Target, a cupin type-2 domain-containing protein from Novosphingobium endophyticum: MPRSDALDFPRGGIQARYIELPKDELLAVYLQQGIPGHDAQGFHRTGTLDLVLLLEGRLRLLLDEGEVVLEPGDVVVQRDTNHAWRAGDDPARCFVVVSRPEDLP

Starting antibody Fv, numbered sequentially along each chain: VH: QVQLRESGPGLVKPSQTLSLTCTVSGDSITAKGYQWNWIRQRPGRGLEWIGYIWYDGSTSYNPSLRSRIAISLETAKNQLSLRLSSVSAADTAIYYCARAYISLEGLDPRFYFDFWGQGTLVTVSS VL: DIQMTQSPSSLSASVGDRVTITCRASHNILNILNWYQQKPGKAPKLLIYAASSLYSGVPSRFSGSGSRTDFTLTISSLQPEDFAAYYCQQLYDRTFTFGQGTRLEIK

Predicted complex (target, then binder):
């Protein structure tokens, strides 16, 4: 069965995968493409609950009010917030679980 | 499986407007993260990007053609369209529509054209 | 405007040969470069994205390398179905420029 993209799976569904976040220089190029739903700094909302385990590198979760800095081994749960990610000067390797709960938009 | 199919008149007279439709099946043209593109290939020439429209309706056009291009979505029909005004023989080409996948959802951005239509030949001739 | 120049414009080779096609960008485009294959009368198909990442279902004899301005597509052992045109494409800016193409023909 073909996999839909990360935002196009059934509500109540869960996806889990390993990913690599691009370093900030590369992310900035993607953001300047004018992708709908993202501001110039990459802030966006997904309508999902995201569990993110950082495996290698550094990672910052930017929020409207402050930020969370992750070290390898740390886990953060992003609960449908307006948020942006930053890996810094090197890619960050993560394990991610994404859920589309029934009660989110 | 996502499929794209171009349609429109095969012959257009000089100075008229070329109008093409791309019908998408197997997915919604408003699905998040997708960008819908028009590309052409003139006889004996390579590929030339014409323009795109995002799933939310925002557009960007090839600067060399910008004054003559209009791309729009027809969401009720799951179609996108291309209008190219004031055509000449130089606009004779095979026209393709293609889906670009790009997503910054979560932590896995990627950017590429994953599905293309079969192409439709448009000849501009008196 | 970012110009993409492919070399060679055409190439003759035999089944089993190792083939290398190059693509040069007029500007630094990081690794935001894709490779496509186009057979006569058919639409292009994606081979490589992000300079070196192999698209799903593409045979492992295809590989991509390079960054910034200089990029290479390699076919390690040419098969009969690989005789086609090949195009690079930058997606660094919103002009999405293609290279002029390379025709790979049977010797």
């Amino acid at each position: 069965m073909p996999r839909s993209d990360a935002l196009d799976f059934p509500r109540g569904g869960i996806q889990a995968r390993y990913i690599e976040l691009p370093k900030d220089e590369l992310l900035a190029v993607y953001l300047q493409q004018g992708i709908p739903g993202h501001d110039a700094q990459g802030f966006h909302r997904t309508g999902t609950l995201d569990l993110v385990l950082l495996l290698e590198g550094r990672l910052r979760l930017l929020l409207d009010e402050g930020e969370v800095v992750l070290e390898p081994g740390d886990v953060v749960v992003q609960r449908d917030t307006n948020h942006a990610w930053r890996a810094g000067d090197d890619p960050a390797r993560c394990f991610v679980v994404v859920s589309r709960p029934e009660d989110l938009p | 499986q996502v499929q794209l199919r171009e349609s429109g008149p095969g012959l257009v007279k000089p100075s008229q407007t070329l109008s093409l439709t791309c019908t998408v099946s197997g997915d919604s043209i408003t699905a998040k993260g997708y960008q819908w593109n028009w590309i052409r290939q003139r006889p004996g020439r390579g590929l030339e990007w014409i323009g795109y429209i995002w799933y939310d309706g925002s557009t960007s056009y090839n600067p060399s053609l910008r004054s003559r291009i209009a791309i729009s979505l027809e969401t009720a029909k799951n179609q996108l369209s291309l209008r190219l005004s004031s055509v000449s023989a130089a606009d004779t080409a095979i026209y393709y529509c293609a889906r670009a996948y790009i997503s910054l959802e979560g932590l896995d951005p990627r950017f590429y054209f994953d599905f293309w239509g079969q192409g439709t030949l448009v000849t501009v001739s008196s | 405007d970012i110009q993409m120049t492919q070399s060679p414009s055409s190439l003759s080779a035999s089944v089993g040969d190792r083939v290398t096609i190059t693509c040069r960008a007029s500007h630094n485009i990081l690794n935001i470069l894709n490779w496509y294959q186009q057979k006569p009368g058919k639409a292009p198909k994606l081979l490589i994205y992000a300079a070196s990442s192999l698209y799903s279902g593409v045979p492992s004899r295809f590989s991509g390398s390079g960054s910034r301005t200089d990029f290479t597509l390699t076919i390690s052992s040419l098969q009969p179905e690989d005789f086609a045109a090949y195009y690079c494409q930058q997606l660094y800016d919103r002009t999405f420029t293609f290279g002029q193409g390379t025709r790979l023909e049977i010797k």

The starting site centred on a helical stretch of the target, E25 to Q33, and the loop after it. The light chain lay along the helix, heavy-chain CDR-H2 covered target P36, and CDR-H3 reached target I19, Y30 and I35. All structures and effects of replacements described here came from computation, not measurement.

## Candidate 1

Heavy-chain S103G/L104P altered CDR-H3, where S103 had no steady contact and L104 lay against target Y30, I35 and H38. Predicted affinity rose, and both replacements were kept. The pose shifted, bringing P104 onto target strand residues R17 and I19 and letting heavy-chain Y101 hydrogen-bond to the target D5 backbone. Flexible glycine beside rigid proline may have favoured a better-fitting turn.

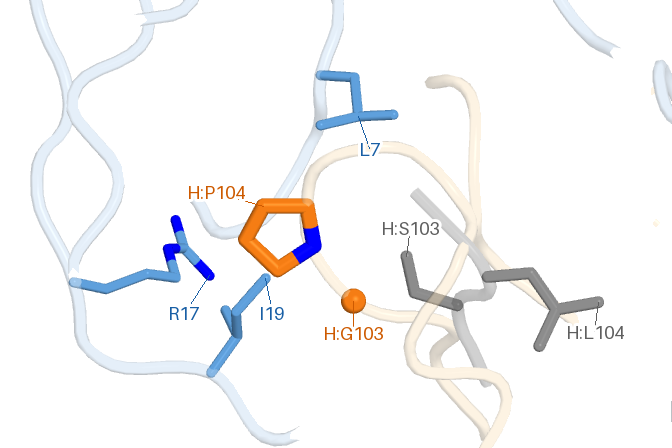
Heavy-chain S103G/L104P near target L7, R17 and I19, with the old binder laid onto the new pose (old side chains gray, new orange, target blue). Only one of the repeated predictions is pictured each time, with dashes for its possible hydrogen bonds; the text goes by what most predictions agree on, which may be fewer bonds.

## Candidate 2

Heavy-chain R99Q came with light-chain L91M. R99 had grazed target D5, and the L91 backbone hydrogen-bonded to target Q33. Computed binding stayed level with the best design so far, and neither was kept. Q99 had no steady contact, while M91 retained the bond, which needs no particular side chain.

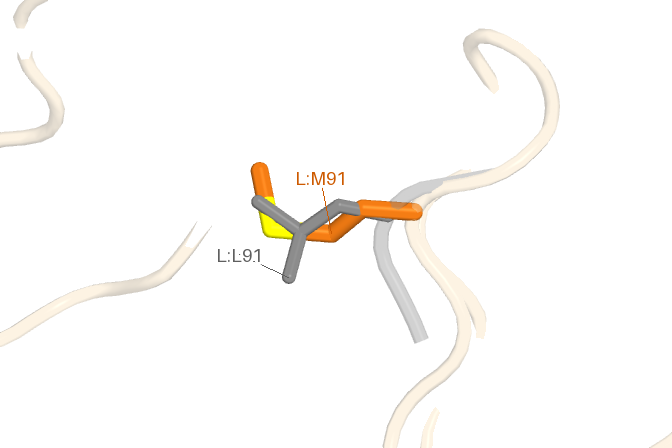
Light-chain L91M, with no target residue near enough to draw.

## Candidate 3

Heavy-chain Y55F was paired with light-chain R94N. Y55 had rested on target P36 and hydrogen-bonded to its backbone; R94 did the same with target Q33. The modelled interaction got weaker, and the pair was dropped. N94 preserved its contacts, but F55, lacking the hydroxyl, kept only the packing. That lost bond may have contributed, as may heavy-chain L107 leaving target L21.

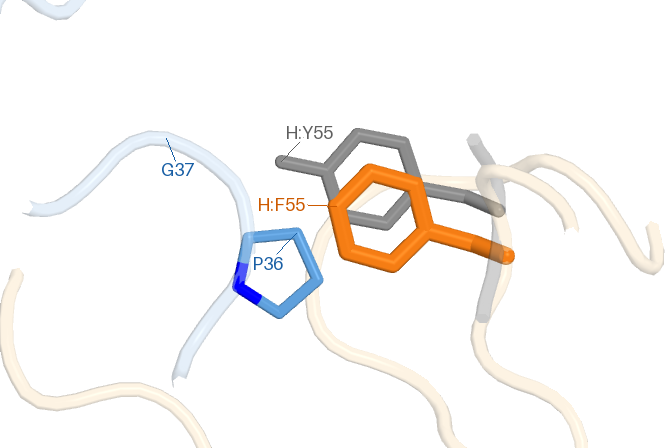
Heavy-chain Y55F beside target P36 and G37.

## Candidate 4

In heavy-chain Y101L/D108E, the outgoing tyrosine had packed against target D5 and hydrogen-bonded to its backbone and to target R17. D108 had only brushed target I19 and E20. Predicted affinity hardly moved, so the design stayed as it was. L101 scarcely reached D5, and heavy-chain Y55 lost its hydrogen bond. New contacts perhaps compensated: E108 leaned on I19, and heavy-chain K32 engaged target L7 and D8.

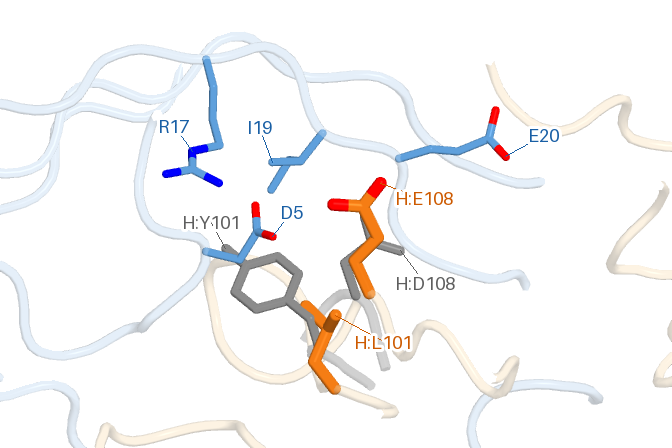
Heavy-chain Y101L/D108E with target D5, R17, I19 and E20.

## Candidate 5

Heavy-chain Y34N and light-chain Y92L each removed a tyrosine. Y34 had covered target D5 and A6, hydrogen-bonding to the D5 backbone, while Y92 contacted target V29 and Q33. This candidate was predicted to bind worse and was set aside. L92 kept its contacts but N34 held none, suggesting that asparagine was too short to reach the target's N-terminal loop.

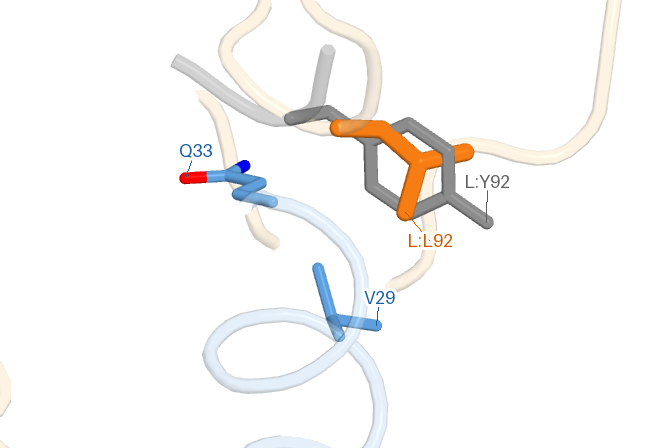
Light-chain Y92L against target V29 and Q33.

## Candidate 6

Heavy-chain W54Y/G106L changed a tryptophan stacked on target P36 and a glycine lightly touching target L7 and H38. Computed binding went down sharply, and both were discarded. No reliable pose emerged, leaving the cause uncertain. Leucine may have crowded the CDR-H3 tip or disturbed a turn that needed glycine.

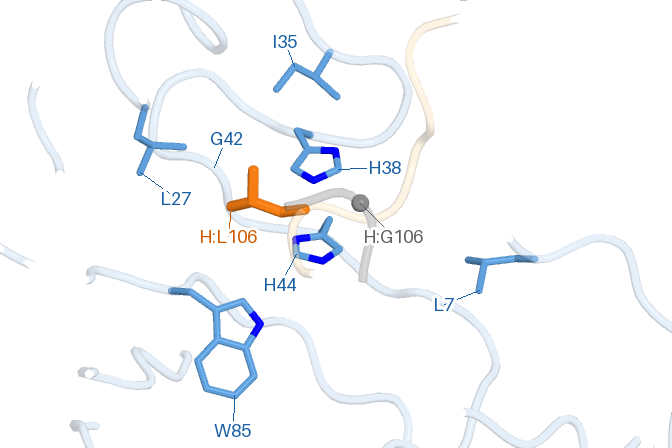
Heavy-chain G106L among target L7, H38, H44 and W85.

## Candidate 7

Heavy-chain D56Y/P109W introduced aromatic rings where D56 had met target P36 and P109 had sat against target P22 and Y30. The pair was predicted to destabilize the complex greatly and was not retained. The binder could not be placed with confidence, so excess bulk at either position is only a possible explanation.

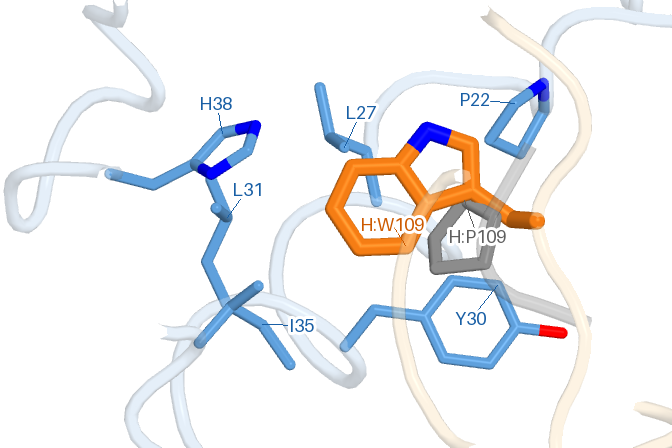
Heavy-chain P109W near target P22, L27, Y30 and L31.

## Candidate 8

Heavy-chain P104F/D108E replaced the proline lying on target R17 and I19 and the aspartate skimming target I19 and E20. Predicted affinity fell, and the pair was dropped. In a different pose, F104 met target P22, L27 and I35, while E108 formed a salt bridge with R17. Since D108E had been tolerated in candidate 4, the large ring displacing the loop was the likelier cause.

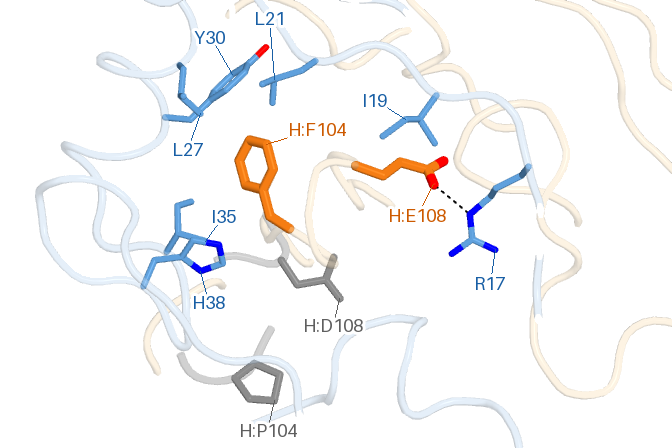
Heavy-chain P104F/D108E near target R17, I19, L27 and I35, with the old binder laid onto the new pose.

## Candidate 9

Heavy-chain E105K accompanied light-chain L30S. E105 had hydrogen-bonded to target H83 and W85, close to the like-charged target D50; L30 had packed against target E25 and L26. The modelled interaction became far weaker, and neither replacement survived. There was no trustworthy pose. Lysine might seem suited to D50, but it cannot accept hydrogen bonds as glutamate does, and serine also gave up hydrophobic surface.

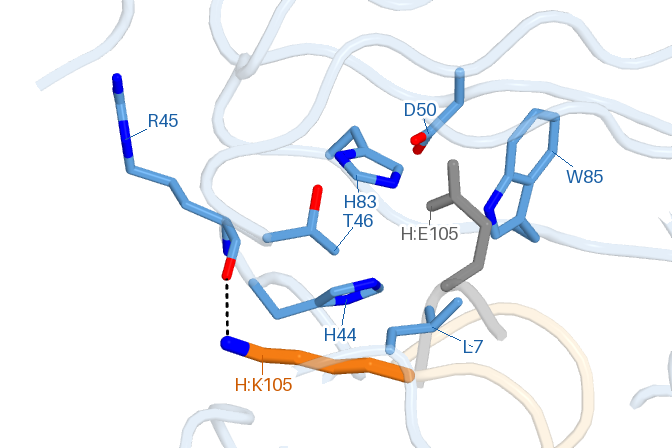
Heavy-chain E105K near target H44, D50, H83 and W85.

## Candidate 10

Heavy-chain S58Q/D108L changed two marginal contacts, S58 with target P36 and D108 with target I19 and E20. Computed binding went down, so both were left behind. Q58 remained marginal, L108 spread over target I19, E20 and L21, and heavy-chain Y55 lost its hydrogen bond. The contacts did not clearly explain the decline.

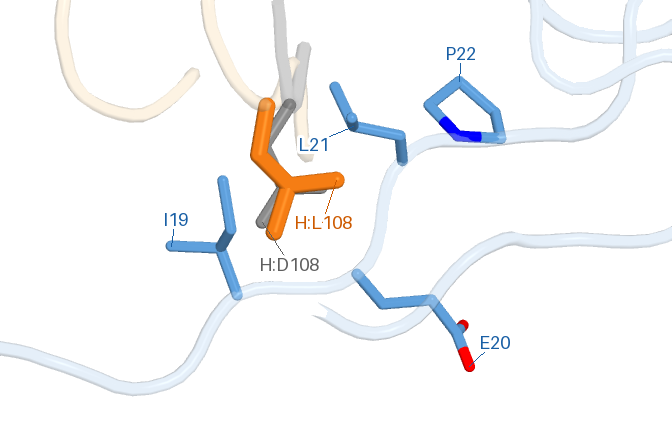
Heavy-chain D108L along target I19, E20, L21 and P22.

## Candidate 11

Heavy-chain I29V/Y101F trimmed a CDR-H1 residue with no steady contact and removed the hydroxyl from the tyrosine bonded to target D5 and R17. The result was predicted to bind better and became the best design so far. F101 still packed on D5 without those bonds, and heavy-chain K32 gained backbone hydrogen bonds with target L7 and D8. Heavy-chain Y55 lost its bond, which was therefore apparently dispensable here. A better-seated CDR-H1 may have helped, though neither replacement was tested alone.

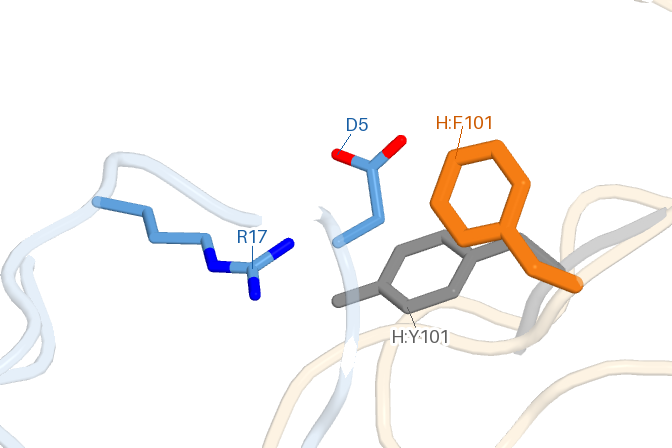
Heavy-chain Y101F beside target D5 and R17.

## Candidate 12

Heavy-chain K32G/F101L shrank two side chains. K32 had lain along target L7 and D8 and hydrogen-bonded to the target T46 backbone, while F101 covered target D5. Predicted affinity dropped, and the pair was not kept. L101 still met D5, and G32 retained the backbone bonds to L7 and D8. Losing the lysine's packing and its reach to T46 was a plausible cost.

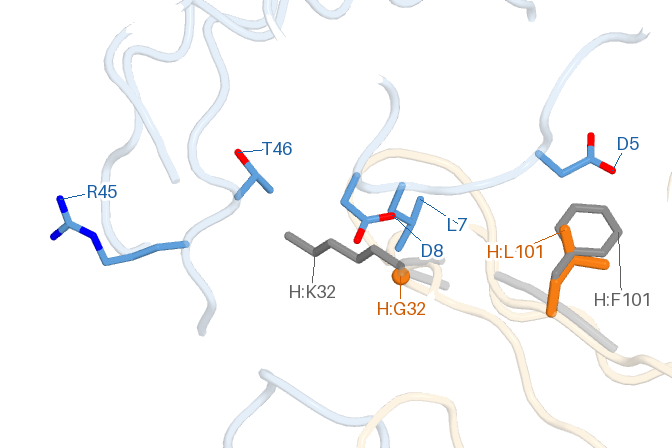
Heavy-chain K32G/F101L with target D5, L7, D8, R45 and T46.

## Candidate 13

Heavy-chain D27Y was combined with light-chain F96V. D27 had hydrogen-bonded to target S4, and F96 had just reached target Q33. Computed binding went far down, and both were discarded. Y27 moved onto target D5 and D8, heavy-chain K32 lost its hold on target L7 and D8, and V96 had no steady contact. The tyrosine may have disrupted CDR-H1, or the smaller valine may have loosened support between the antibody chains.

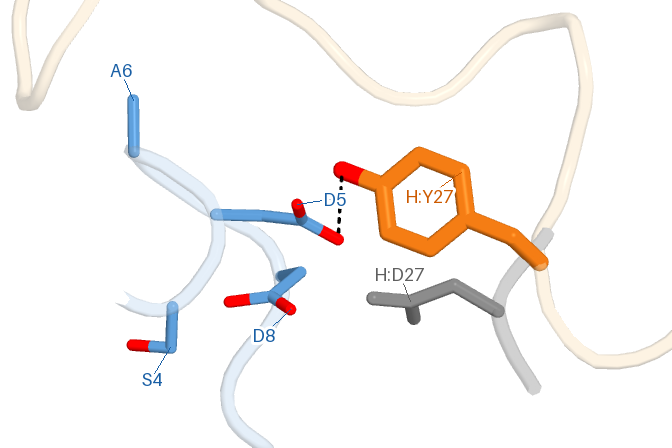
Heavy-chain D27Y near target S4, D5, A6 and D8.

## Candidate 14

Heavy-chain F101L/E105D replaced the ring on target D5 and the glutamate hydrogen-bonded to target H44 and H83 beside target D50. The modelled interaction weakened, and the earlier residues stayed. D105 kept those bonds and also touched target T46, but L101 only grazed D5 and heavy-chain P104 left target L7. The shorter acid may have pulled the loop out of position, although F101L could also have contributed.

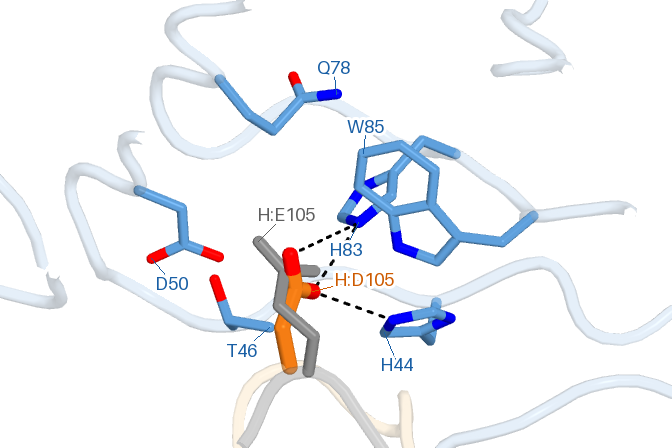
Heavy-chain E105D among target H44, T46, D50, H83 and W85.

## Candidate 15

Heavy-chain P109T came with light-chain F96Y. P109 had rested on target Y30, and F96 was in slight contact with target Q33. The pair was predicted to stabilize the complex and was carried forward. T109 hydrogen-bonded to target E20, including backbone to backbone, and packed against target P22 and L26, while Y96 stayed marginal. Heavy-chain Y55 regained its bond, and heavy-chain K32 traded target L7 and D8 for the target R45 backbone. Unlike proline, threonine offers a backbone NH and a hydroxyl, which probably suited the strand edge.

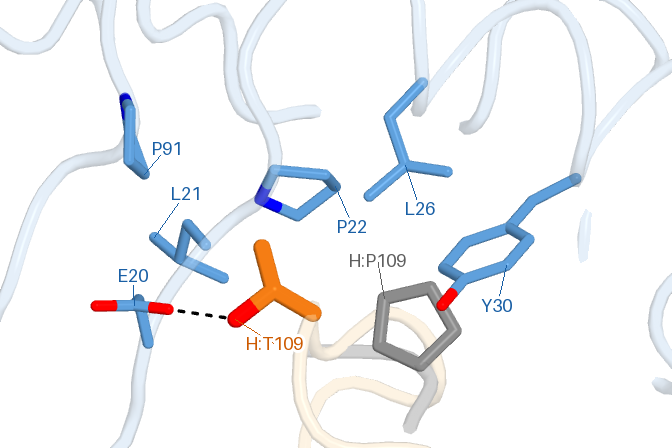
Heavy-chain P109T near target E20, P22, L26 and Y30, with the old binder laid onto the new pose.

## Candidate 16

Heavy-chain S58D/P104A changed a serine at the fringe of target P36 and the proline nestled against target L7, R17 and I19. Predicted affinity fell, and neither was adopted. D58 merely brushed target G34, and A104 kept only R17. Alanine probably filled the space less well and held the turn less firmly.

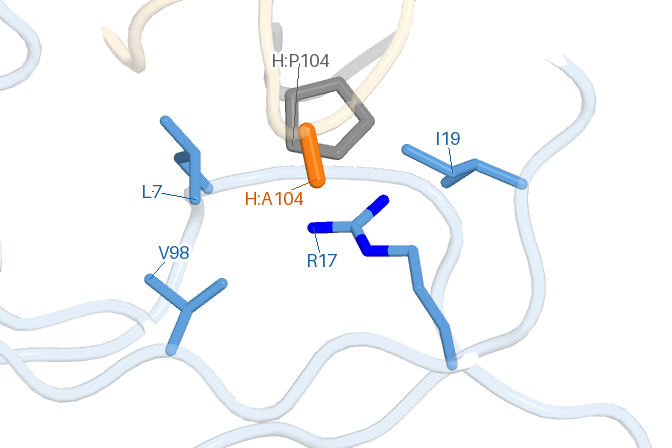
Heavy-chain P104A with target L7, R17, I19 and V98.

## Final design and what the predictions favor

Candidate 15 was the best overall, with a confidently modelled interface and far higher predicted affinity than the start. It carried heavy-chain I29V/Y101F/S103G/L104P/P109T and light-chain F96Y.

Final sequence: VH: QVQLRESGPGLVKPSQTLSLTCTVSGDSVTAKGYQWNWIRQRPGRGLEWIGYIWYDGSTSYNPSLRSRIAISLETAKNQLSLRLSSVSAADTAIYYCARAFIGPEGLDTRFYFDFWGQGTLVTVSS VL: DIQMTQSPSSLSASVGDRVTITCRASHNILNILNWYQQKPGKAPKLLIYAASSLYSGVPSRFSGSGSRTDFTLTISSLQPEDFAAYYCQQLYDRTYTFGQGTRLEIK

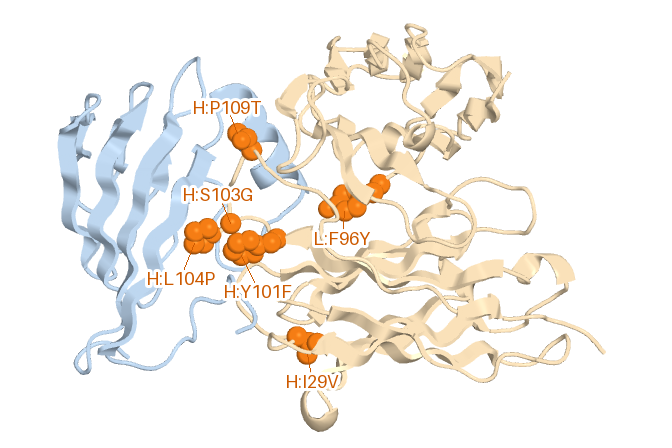
The final complex, with the target pale blue, the binder pale orange and side chains differing from the start as orange spheres.

Replacements came in pairs, so preferences at single positions remain inferences. In heavy-chain CDR-H3, the predictions favored a glycine-proline turn at 103 and 104 against target L7, R17 and I19, and glutamate at 105 bonding to target H44, H83 and W85 despite nearby D50. They also favored glycine at 106 and a small hydrogen-bonding residue at 109 beside target E20. Heavy-chain L107 supplied hydrophobic packing against target L27, Y30 and L31.

Around that loop, the preferred design placed aromatic heavy-chain Y34 and F101 on target D5, with heavy-chain R99 forming a salt bridge to it. Heavy-chain D27 bonded to target S4, long heavy-chain K32 reached the target R45 backbone, and heavy-chain W54 and Y55 covered target P36. Light-chain L30, I32 and Y92 lined the helix, while the light-chain backbone at 91 and 92 bonded to target Q33.

The predictions argued most strongly against pairs that added bulk at heavy-chain 27, 56, 106 or 109 or reversed the charge at heavy-chain 105. Pairs that shortened heavy-chain K32, Y34 or E105, or replaced heavy-chain P104, were also predicted to bind worse.